# Fitting a nanobody to a Bacillus phage portal protein

A tryptophan lies on a strand of this Bacillus phage portal protein, sharing a surface with isoleucines and acidic side chains. That surface is the target for a 124-residue nanobody. Every structure here, and the effect of every sequence change, is computed rather than measured.

Target sequence: MIYIINNHSIVYDKNYLTEDELENAWVIESIPKPENKVGFIPILCIDKDDKKIWYEYEEKPLTVEEKMKHLESENVQLGQQVSGLEIQLLQRDKDVELLGKTVTDLEIEVLKFQTGGTK

Starting nanobody: QVQLVESGGGLVQPGGSLRLSCAASGFTVSTYDMAWFRQAPGKEREGVSWLYSDGGRTTYVDSVKDRFTISRHNANNTVYLQMNMLKPEDTAIYYCAAINYEPYGNYWRIKPYWGQGTQVTVSS

Predicted starting complex, target first:
């Protein structure tokens, strides 16, 4: 048996409780097990008035070392993305240059037809 | 930032003694409920002993009662677990925990902070 006193303190042996504490304790057989969620810390939640016990889950706080490792990985990924975008821009510049030449060539052909070739 | 660092683990023969230390920083050990937990290979982490902030009450699971003693030393902000008459069944990684209670609307959130653990091995 497990004894919940003062709305949050968990005591596992009634012999450690005063008579008043035992009289007012919420008695339960067991605390439910949390789900195993990788990267998360289970937080036990107790509502004595509604007689509910459950878990909320928070992401583990990262250490300074873990934060630095994550930032290094992001920096590498961003560098790769920037390089890829630079290549695409070069290809688009070449495409625009080619289109401009094509438009100029077509304008010349249109002028030839409009003027009857009098040049 | 709350930080707990355990020390004092090691290899000991059955019947021997060890004293584990849990040095705390970022908070005062007398203001939190403090606990020791252990995890044996292939088993779930289990509570061993508790030291409550409401007057320093201590509690123990039956398997360690009268063998283990939890205490705190406020001057160095450290909690101890004195383990006597050690048995092979006591072999585990021992974790210090500081337990924060947050009121949250109509309910309480019970947030443990954990140390990295210290290995205790009891074998012949």
């Amino acid at each position: 048996m497990i004894y919940i006193i003062n709305n949050h303190s968990i005591v596992y042996d009634k012999n450690y409780l005063t008579e008043d504490e035992l009289e007012n304790a919420w008695v339960i057989e067991s605390i439910p097990k949390p789900e195993n969620k990788v990267g998360f810390i289970p937080i036990l939640c107790i509502d004595k008035d509604d007689k509910k016990i459950w878990y909320e889950y928070e992401e583990k706080p990262l250490t300074v070392e873990e934060k630095m490792k994550h930032l290094e990985s992001e920096n590498v990924q961003l560098g790769q993305q920037v390089s890829g975008l630079e290549i695409q821009l070069l290809q688009r510049d070449k495409d625009v240059e080619l289109l401009g030449k094509t438009v100029t060539d077509l304008e010349i052909e249109v002028l030839k037809f409009q003027t009857g070739g009098t040049k | 930032q709350v930080q707990l660092v355990e020390s004092g683990g090691g290899l000991v023969q059955p019947g021997g003694s060890l004293r584990l230390s849990c040095a705390a920083s970022g908070f005062t050990v007398s203001t939190y409920d403090m606990a020791w937990f252990r995890q044996a290979p292939g088993k779930e982490r289990e509570g061993v002993s508790w030291l409550y902030s409401d007057g320093g009450r201590t509690t123990y699971v039956d398997s360690v009662k009268d063998r283990f003693t939890i205490s705190r030393h406020n001057a160095n902000n450290t909690v101890y677990l004195q383990m006597n008459m050690l048995k092979p069944e006591d072999t585990a990684i021992y974790y210090c925990a500081a337990i924060n209670y947050e009121p949250y609307g109509n309910y309480w959130r019970i947030k443990p902070y954990w140390g990295q653990g210290t290995q205790v091995t009891v074998s012949s």

Numbering is sequential along each chain, with no antibody scheme applied. At the start, the binder's CDR3 loop forms backbone hydrogen bonds with target L44 and I46, while CDR2 meets target I10, Y12, Y16 and E21. Each trial makes replacements in the incumbent, the best design so far, and is compared with it.

## Trial 1

Does binding go down after D33->N + Y52->F + Y107->N?

Result: Yes, predicted binding falls sharply, and the incumbent stays.

In the incumbent, binder D33 in CDR1 grazes target S9, and binder Y52 hydrogen-bonds to the backbone of target I10. Binder Y107 rests against target C45, D47, W54 and E56, hydrogen-bonding to the last. The variant cannot be placed reliably, so its contacts are unknown. Losing one tyrosine's hydroxyl and the other's ring may both matter.

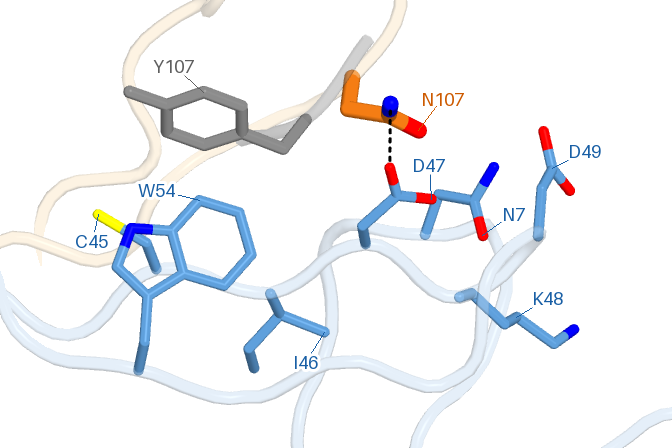
Y107->N near target C45, D47 and W54, with the old side chain gray, the new one orange and target residues blue. These views use one predicted model apiece and draw its polar contacts as dashes; only those that persist from model to model count as bonds in the text.

## Trial 2

Is T31->N + Y101->P a favourable change for binding?

Result: It is predicted to be neutral and is not kept.

Binder position 31 in CDR1 makes no lasting contact either way. In CDR3, proline lies against target H8 as tyrosine does, suggesting that this contact needs no aromatic ring.

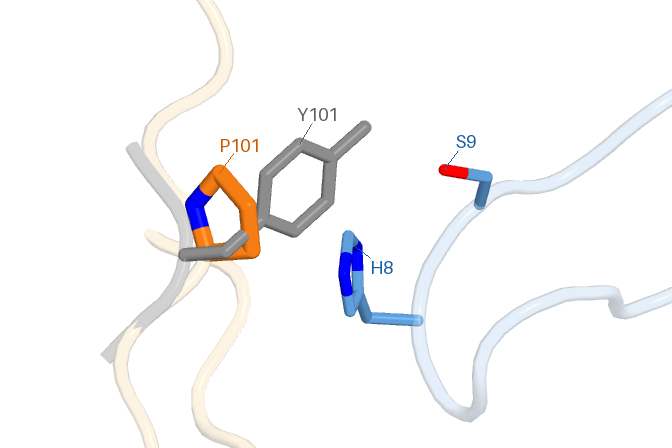
Y101->P beside target H8 and S9.

## Trial 3

Does I99->F + N106->K help, hurt or make no difference?

Result: It helps predicted binding, and both replacements enter the incumbent.

In CDR3, binder N106 only brushes target D47, whereas the longer, positive lysine lies against it and forms salt bridges with target D47 and D50. Neither residue at binder position 99 holds a contact. Binder Y52 also gains packing with target I10 and V11, and binder P112 with target I41. Charge pairing is a tempting explanation, but the phenylalanine could contribute by reshaping the loop.

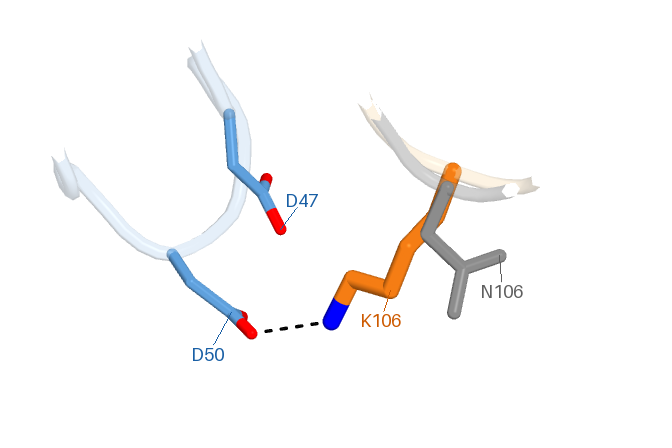
N106->K beside target D47 and D50.

## Trial 4

Does G55->I + P103->Y + K111->Y make the binder stickier?

Result: Yes, it is modelled as stickier and becomes the incumbent.

Isoleucine gives binder position 55 in CDR2 a nonpolar contact with target I5 that glycine lacks. In CDR3, position 103 has no steady contact before or after. Binder Y111 keeps the lysine's contact with target I43 but gives up the salt bridge to target E58. Binder D54 also ceases to sit near the like-charged target E21. Added packing and reduced repulsion may both contribute.

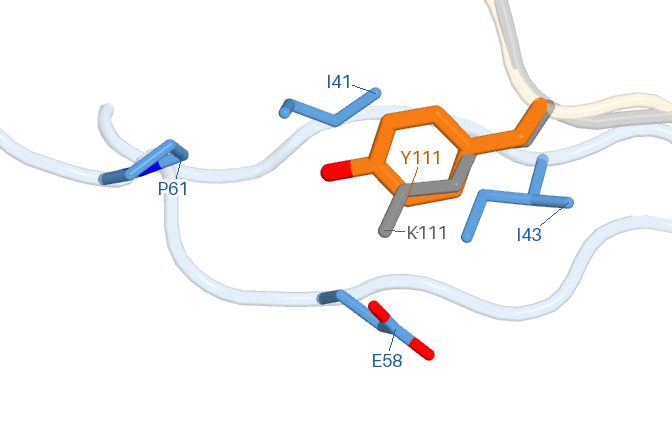
K111->Y among target I41, I43, E58 and P61.

## Trial 5

Is Y52->D + R109->N affinity-enhancing, affinity-reducing or neutral?

Result: It is predicted to be strongly affinity-reducing and is dropped.

The incumbent's Y52 covers target I10 and V11. Its R109, in CDR3, lies along target I43 and C45 and pairs with the charges of target E56 and E58. The variant has no dependable pose, but aspartate seems a poor substitute for a ring, and asparagine lacks arginine's reach and charge.

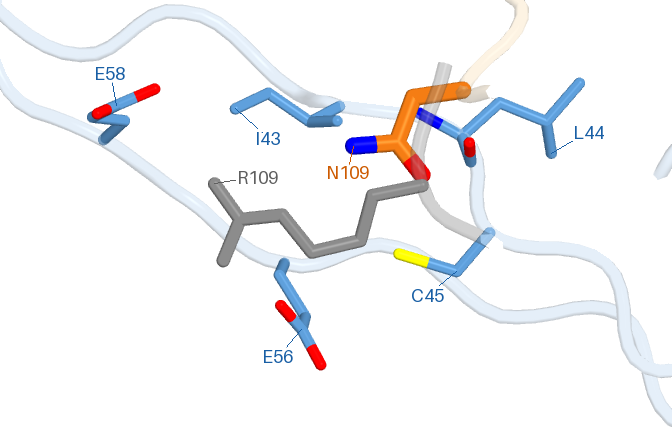
R109->N near target I43, C45, E56 and E58.

## Trial 6

After Y52->W + W108->F, does binding go down?

Result: Yes, computed binding goes down, so the incumbent stands.

Tryptophan at binder position 52 only skims target I10, losing the tyrosine's hydrogen bond and packing, and binder I55 leaves target I5. In CDR3, F108 preserves the contacts with target N7 and H8 and the backbone bond to target I46, adding packing there. The contacts point toward position 52, although the pair cannot be separated.

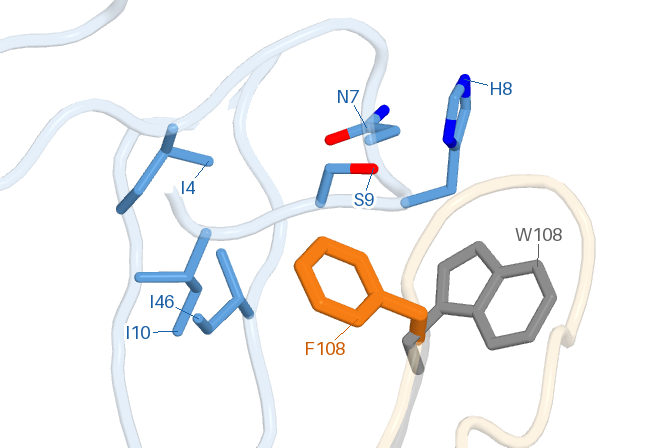
W108->F near target N7, H8 and I46.

## Trial 7

Would I55->T + T58->D be favourable for binding?

Result: The prediction is neither favourable nor harmful, and the incumbent remains.

Both positions are in CDR2. Threonine loses the isoleucine's contact with target I5, while binder position 58 grazes target Y16 in either form. Binder K106 gains packing against target D47. The contact with target I5 therefore looks dispensable.

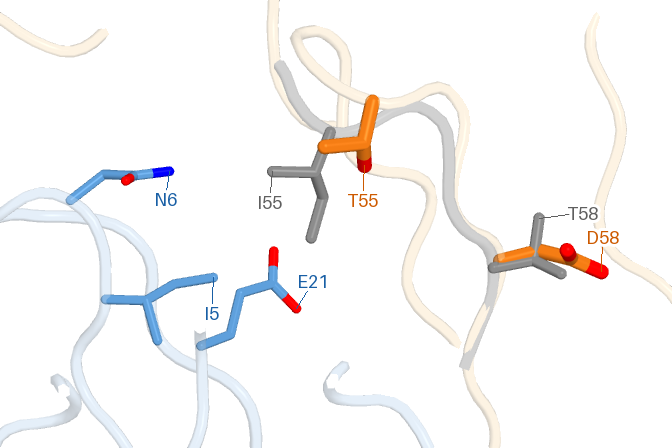
I55->T + T58->D with target I5, N6 and E21.

## Trial 8

How does R57->Y + Y101->T rate: helpful, harmful or neutral?

Result: It rates as neutral in the prediction and is not carried forward.

Binder R57 in CDR2 lies against target Y16, hydrogen-bonds to its backbone and forms a salt bridge with target E21. Tyrosine instead packs against and hydrogen-bonds to that glutamate, which may compensate. Binder T101 still touches target H8.

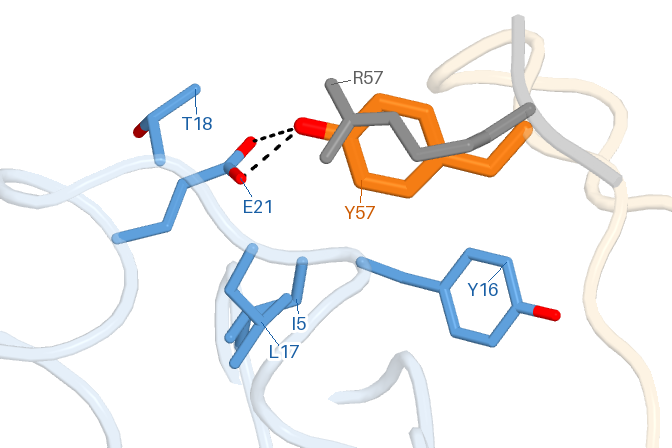
R57->Y near target Y16, L17, T18 and E21.

## Trial 9

Is the binder stickier with W108->G + P112->T?

Result: No, it is predicted to be far less sticky, and the pair is discarded.

Binder G108 retains the backbone bond to target I46 but has no side chain to cover target N7 and H8. Further along CDR3, T112 loses the proline's contact with target I41. Backbone pairing alone seems insufficient, and both replacements may also make the loop more flexible.

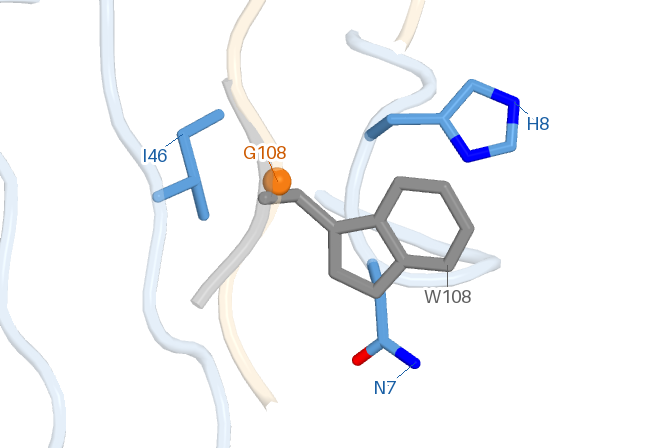
W108->G beside target N7, H8 and I46.

## Trial 10

Should N100->I + Y101->W be classed as affinity-enhancing, affinity-reducing or neutral?

Result: It is computed to be affinity-enhancing and becomes the incumbent.

Binder position 100 in CDR3 makes no steady contact in either form, and W101 meets target H8 as the tyrosine does. The new contacts lie elsewhere: binder D33 hydrogen-bonds to target S9, binder D54 settles against target H8, and binder I55 moves from target I5 to E21. The pair may act by adjusting how neighbouring loops sit.

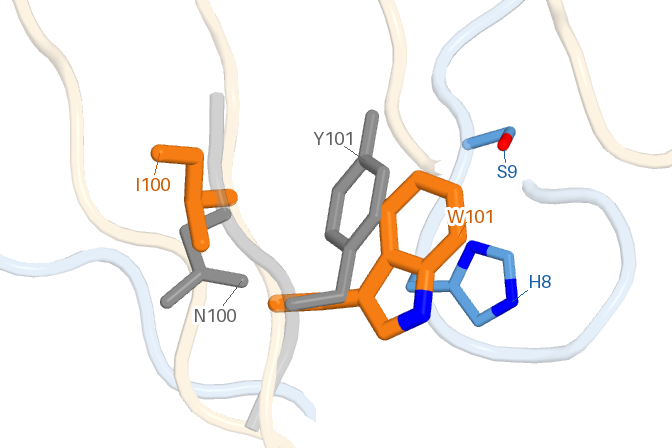
N100->I + Y101->W with target H8 and S9.

## Trial 11

Does binding fall with Y52->P + W101->V?

Result: Yes, predicted binding falls steeply, and the incumbent holds.

Binder Y52 spans target S9, I10 and V11 and supplies its hydrogen bond, and proline keeps none of this. Binder V101 still reaches target H8, though binder D54 loses its packing there. Since small residues at position 101 are tolerated in other trials, the proline is the likelier cause.

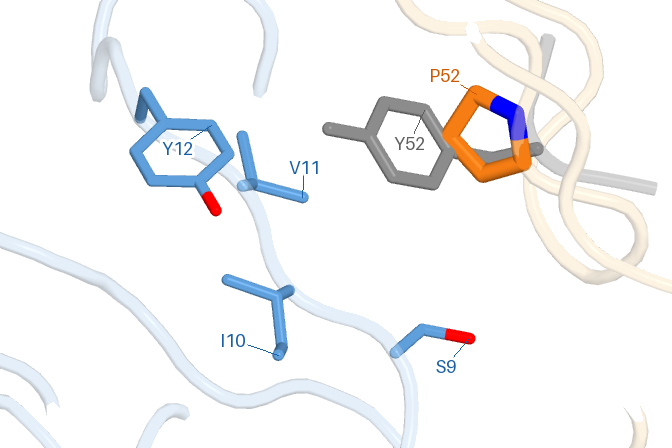
Y52->P along target S9, I10, V11 and Y12.

## Trial 12

Is R57->G + K106->N a favourable change?

Result: No, it is predicted to be unfavourable and is set aside.

Glycine gives up the arginine's hold on target Y16 and E21, offering nothing in exchange. Asparagine loses the salt bridges to target D47 and D50 and merely brushes the former. Both loops shed charge pairs at once, so either loss could be responsible.

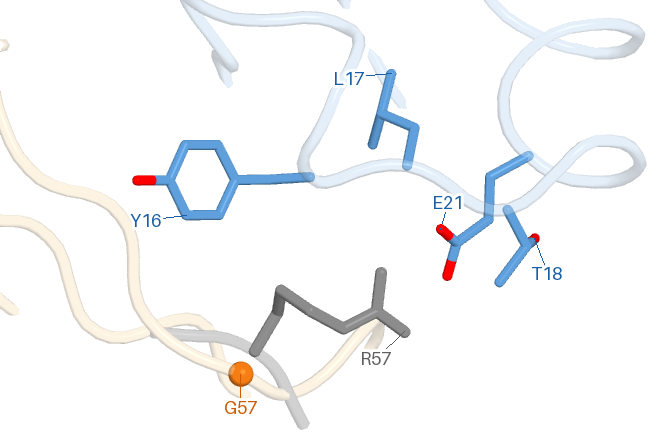
R57->G near target Y16, L17, T18 and E21.

## Trial 13

Does Y52->S + Y107->F help, hurt or leave binding level?

Result: It hurts predicted binding badly, and the incumbent stays.

Binder S52 has a hydroxyl but apparently lacks the reach to use it, making no steady contact. Binder F107 remains against target C45, D47 and W54 but loses both packing and hydrogen bonding with target E56. Binder D54 also leaves target H8 and comes near the like-charged target E21. At each replaced position, tyrosine's combination of ring and hydroxyl may matter.

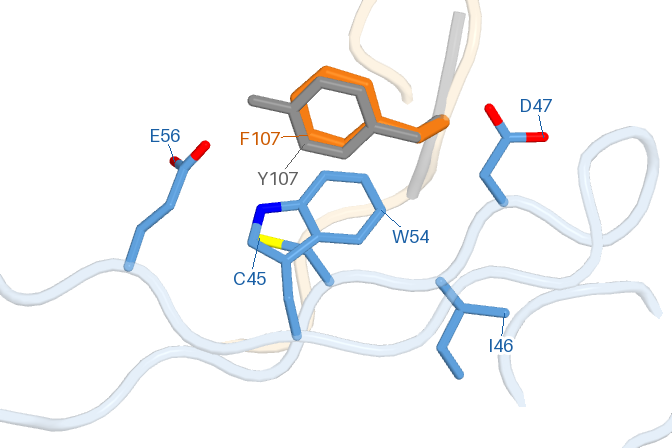
Y107->F among target C45, D47, W54 and E56.

## Trial 14

Does D33->F + Y107->R make for a stickier binder?

Result: No, it is modelled as less sticky and is not kept.

Binder F33 trades a hydrogen bond to target S9 for packing. Binder R107 still touches target C45 and W54 and forms a salt bridge with target E56, but leaves target D47. The neighbouring binder K106 loses its salt bridges too. Opposite charge may not make up for the fit of a flat ring, though F33 could share the blame.

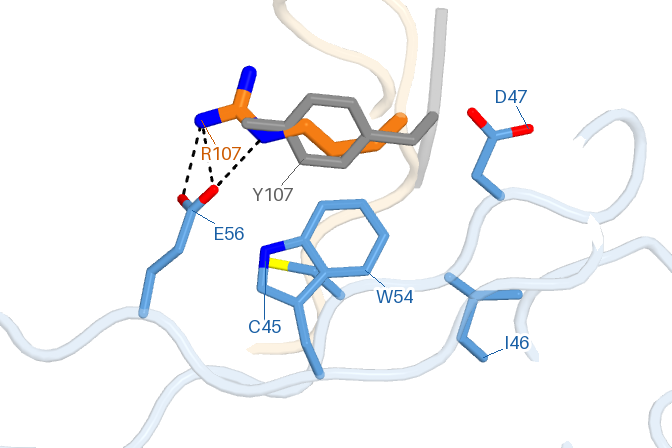
Y107->R among target C45, D47, W54 and E56.

## Trial 15

Does D33->T + K106->E enhance affinity, reduce it or prove neutral?

Result: Predicted affinity is about level, and the incumbent is retained.

Binder T33 only grazes target S9, and binder E106 loses the salt bridges to target D47 and D50. Binder D54 switches its hydrogen bonding from target H8 to N6 and S9. The contacts do not clearly explain why reversing a charge is tolerated, which cautions against crediting the lysine alone for trials 3 and 12.

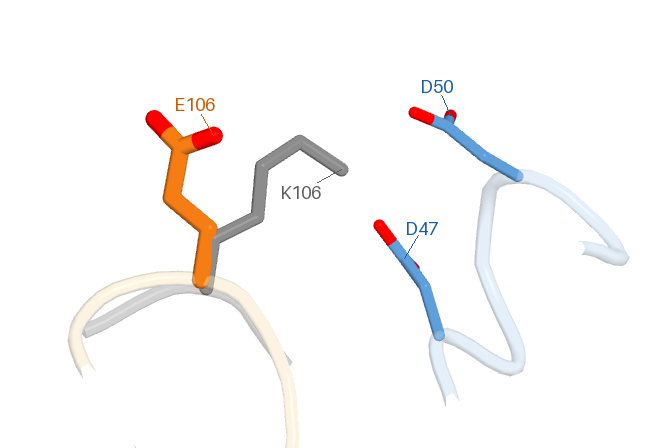
K106->E beside target D47 and D50.

## What the target wants

The best design is the one from trial 10, carrying G55->I + I99->F + N100->I + Y101->W + P103->Y + N106->K + K111->Y. It is predicted to bind far better than the start, with a confidently modelled interface.

Final nanobody: QVQLVESGGGLVQPGGSLRLSCAASGFTVSTYDMAWFRQAPGKEREGVSWLYSDIGRTTYVDSVKDRFTISRHNANNTVYLQMNMLKPEDTAIYYCAAFIWEYYGKYWRIYPYWGQGTQVTVSS

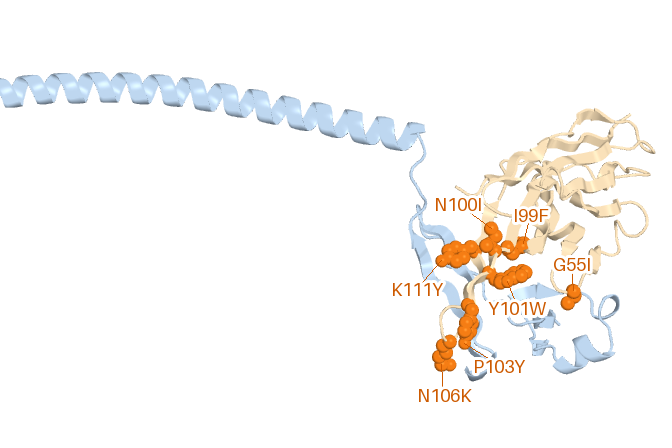
The final complex, with the target pale blue, the binder pale orange and side chains that differ from the start as orange spheres.

The predictions favour a CDR3 whose backbone pairs with target L44 and I46 through binder I110 and W108, with a large side chain at 108 covering target N7 and H8. They favour binder Y107 against target W54 and E56, and a long, positive R109 reaching target E56 and E58. In CDR2 they favour Y52 along target S9 to V11, and arginine or tyrosine at 57 reaching target E21.

Binder positions 55, 101 and 106 appear more forgiving, and position 111 can cover target I43 without a charge. The predictions argue against replacing binder Y52 or Y107, shortening R109, or putting glycine at 57 or 108. Because every trial combines replacements, each of these preferences remains an inference.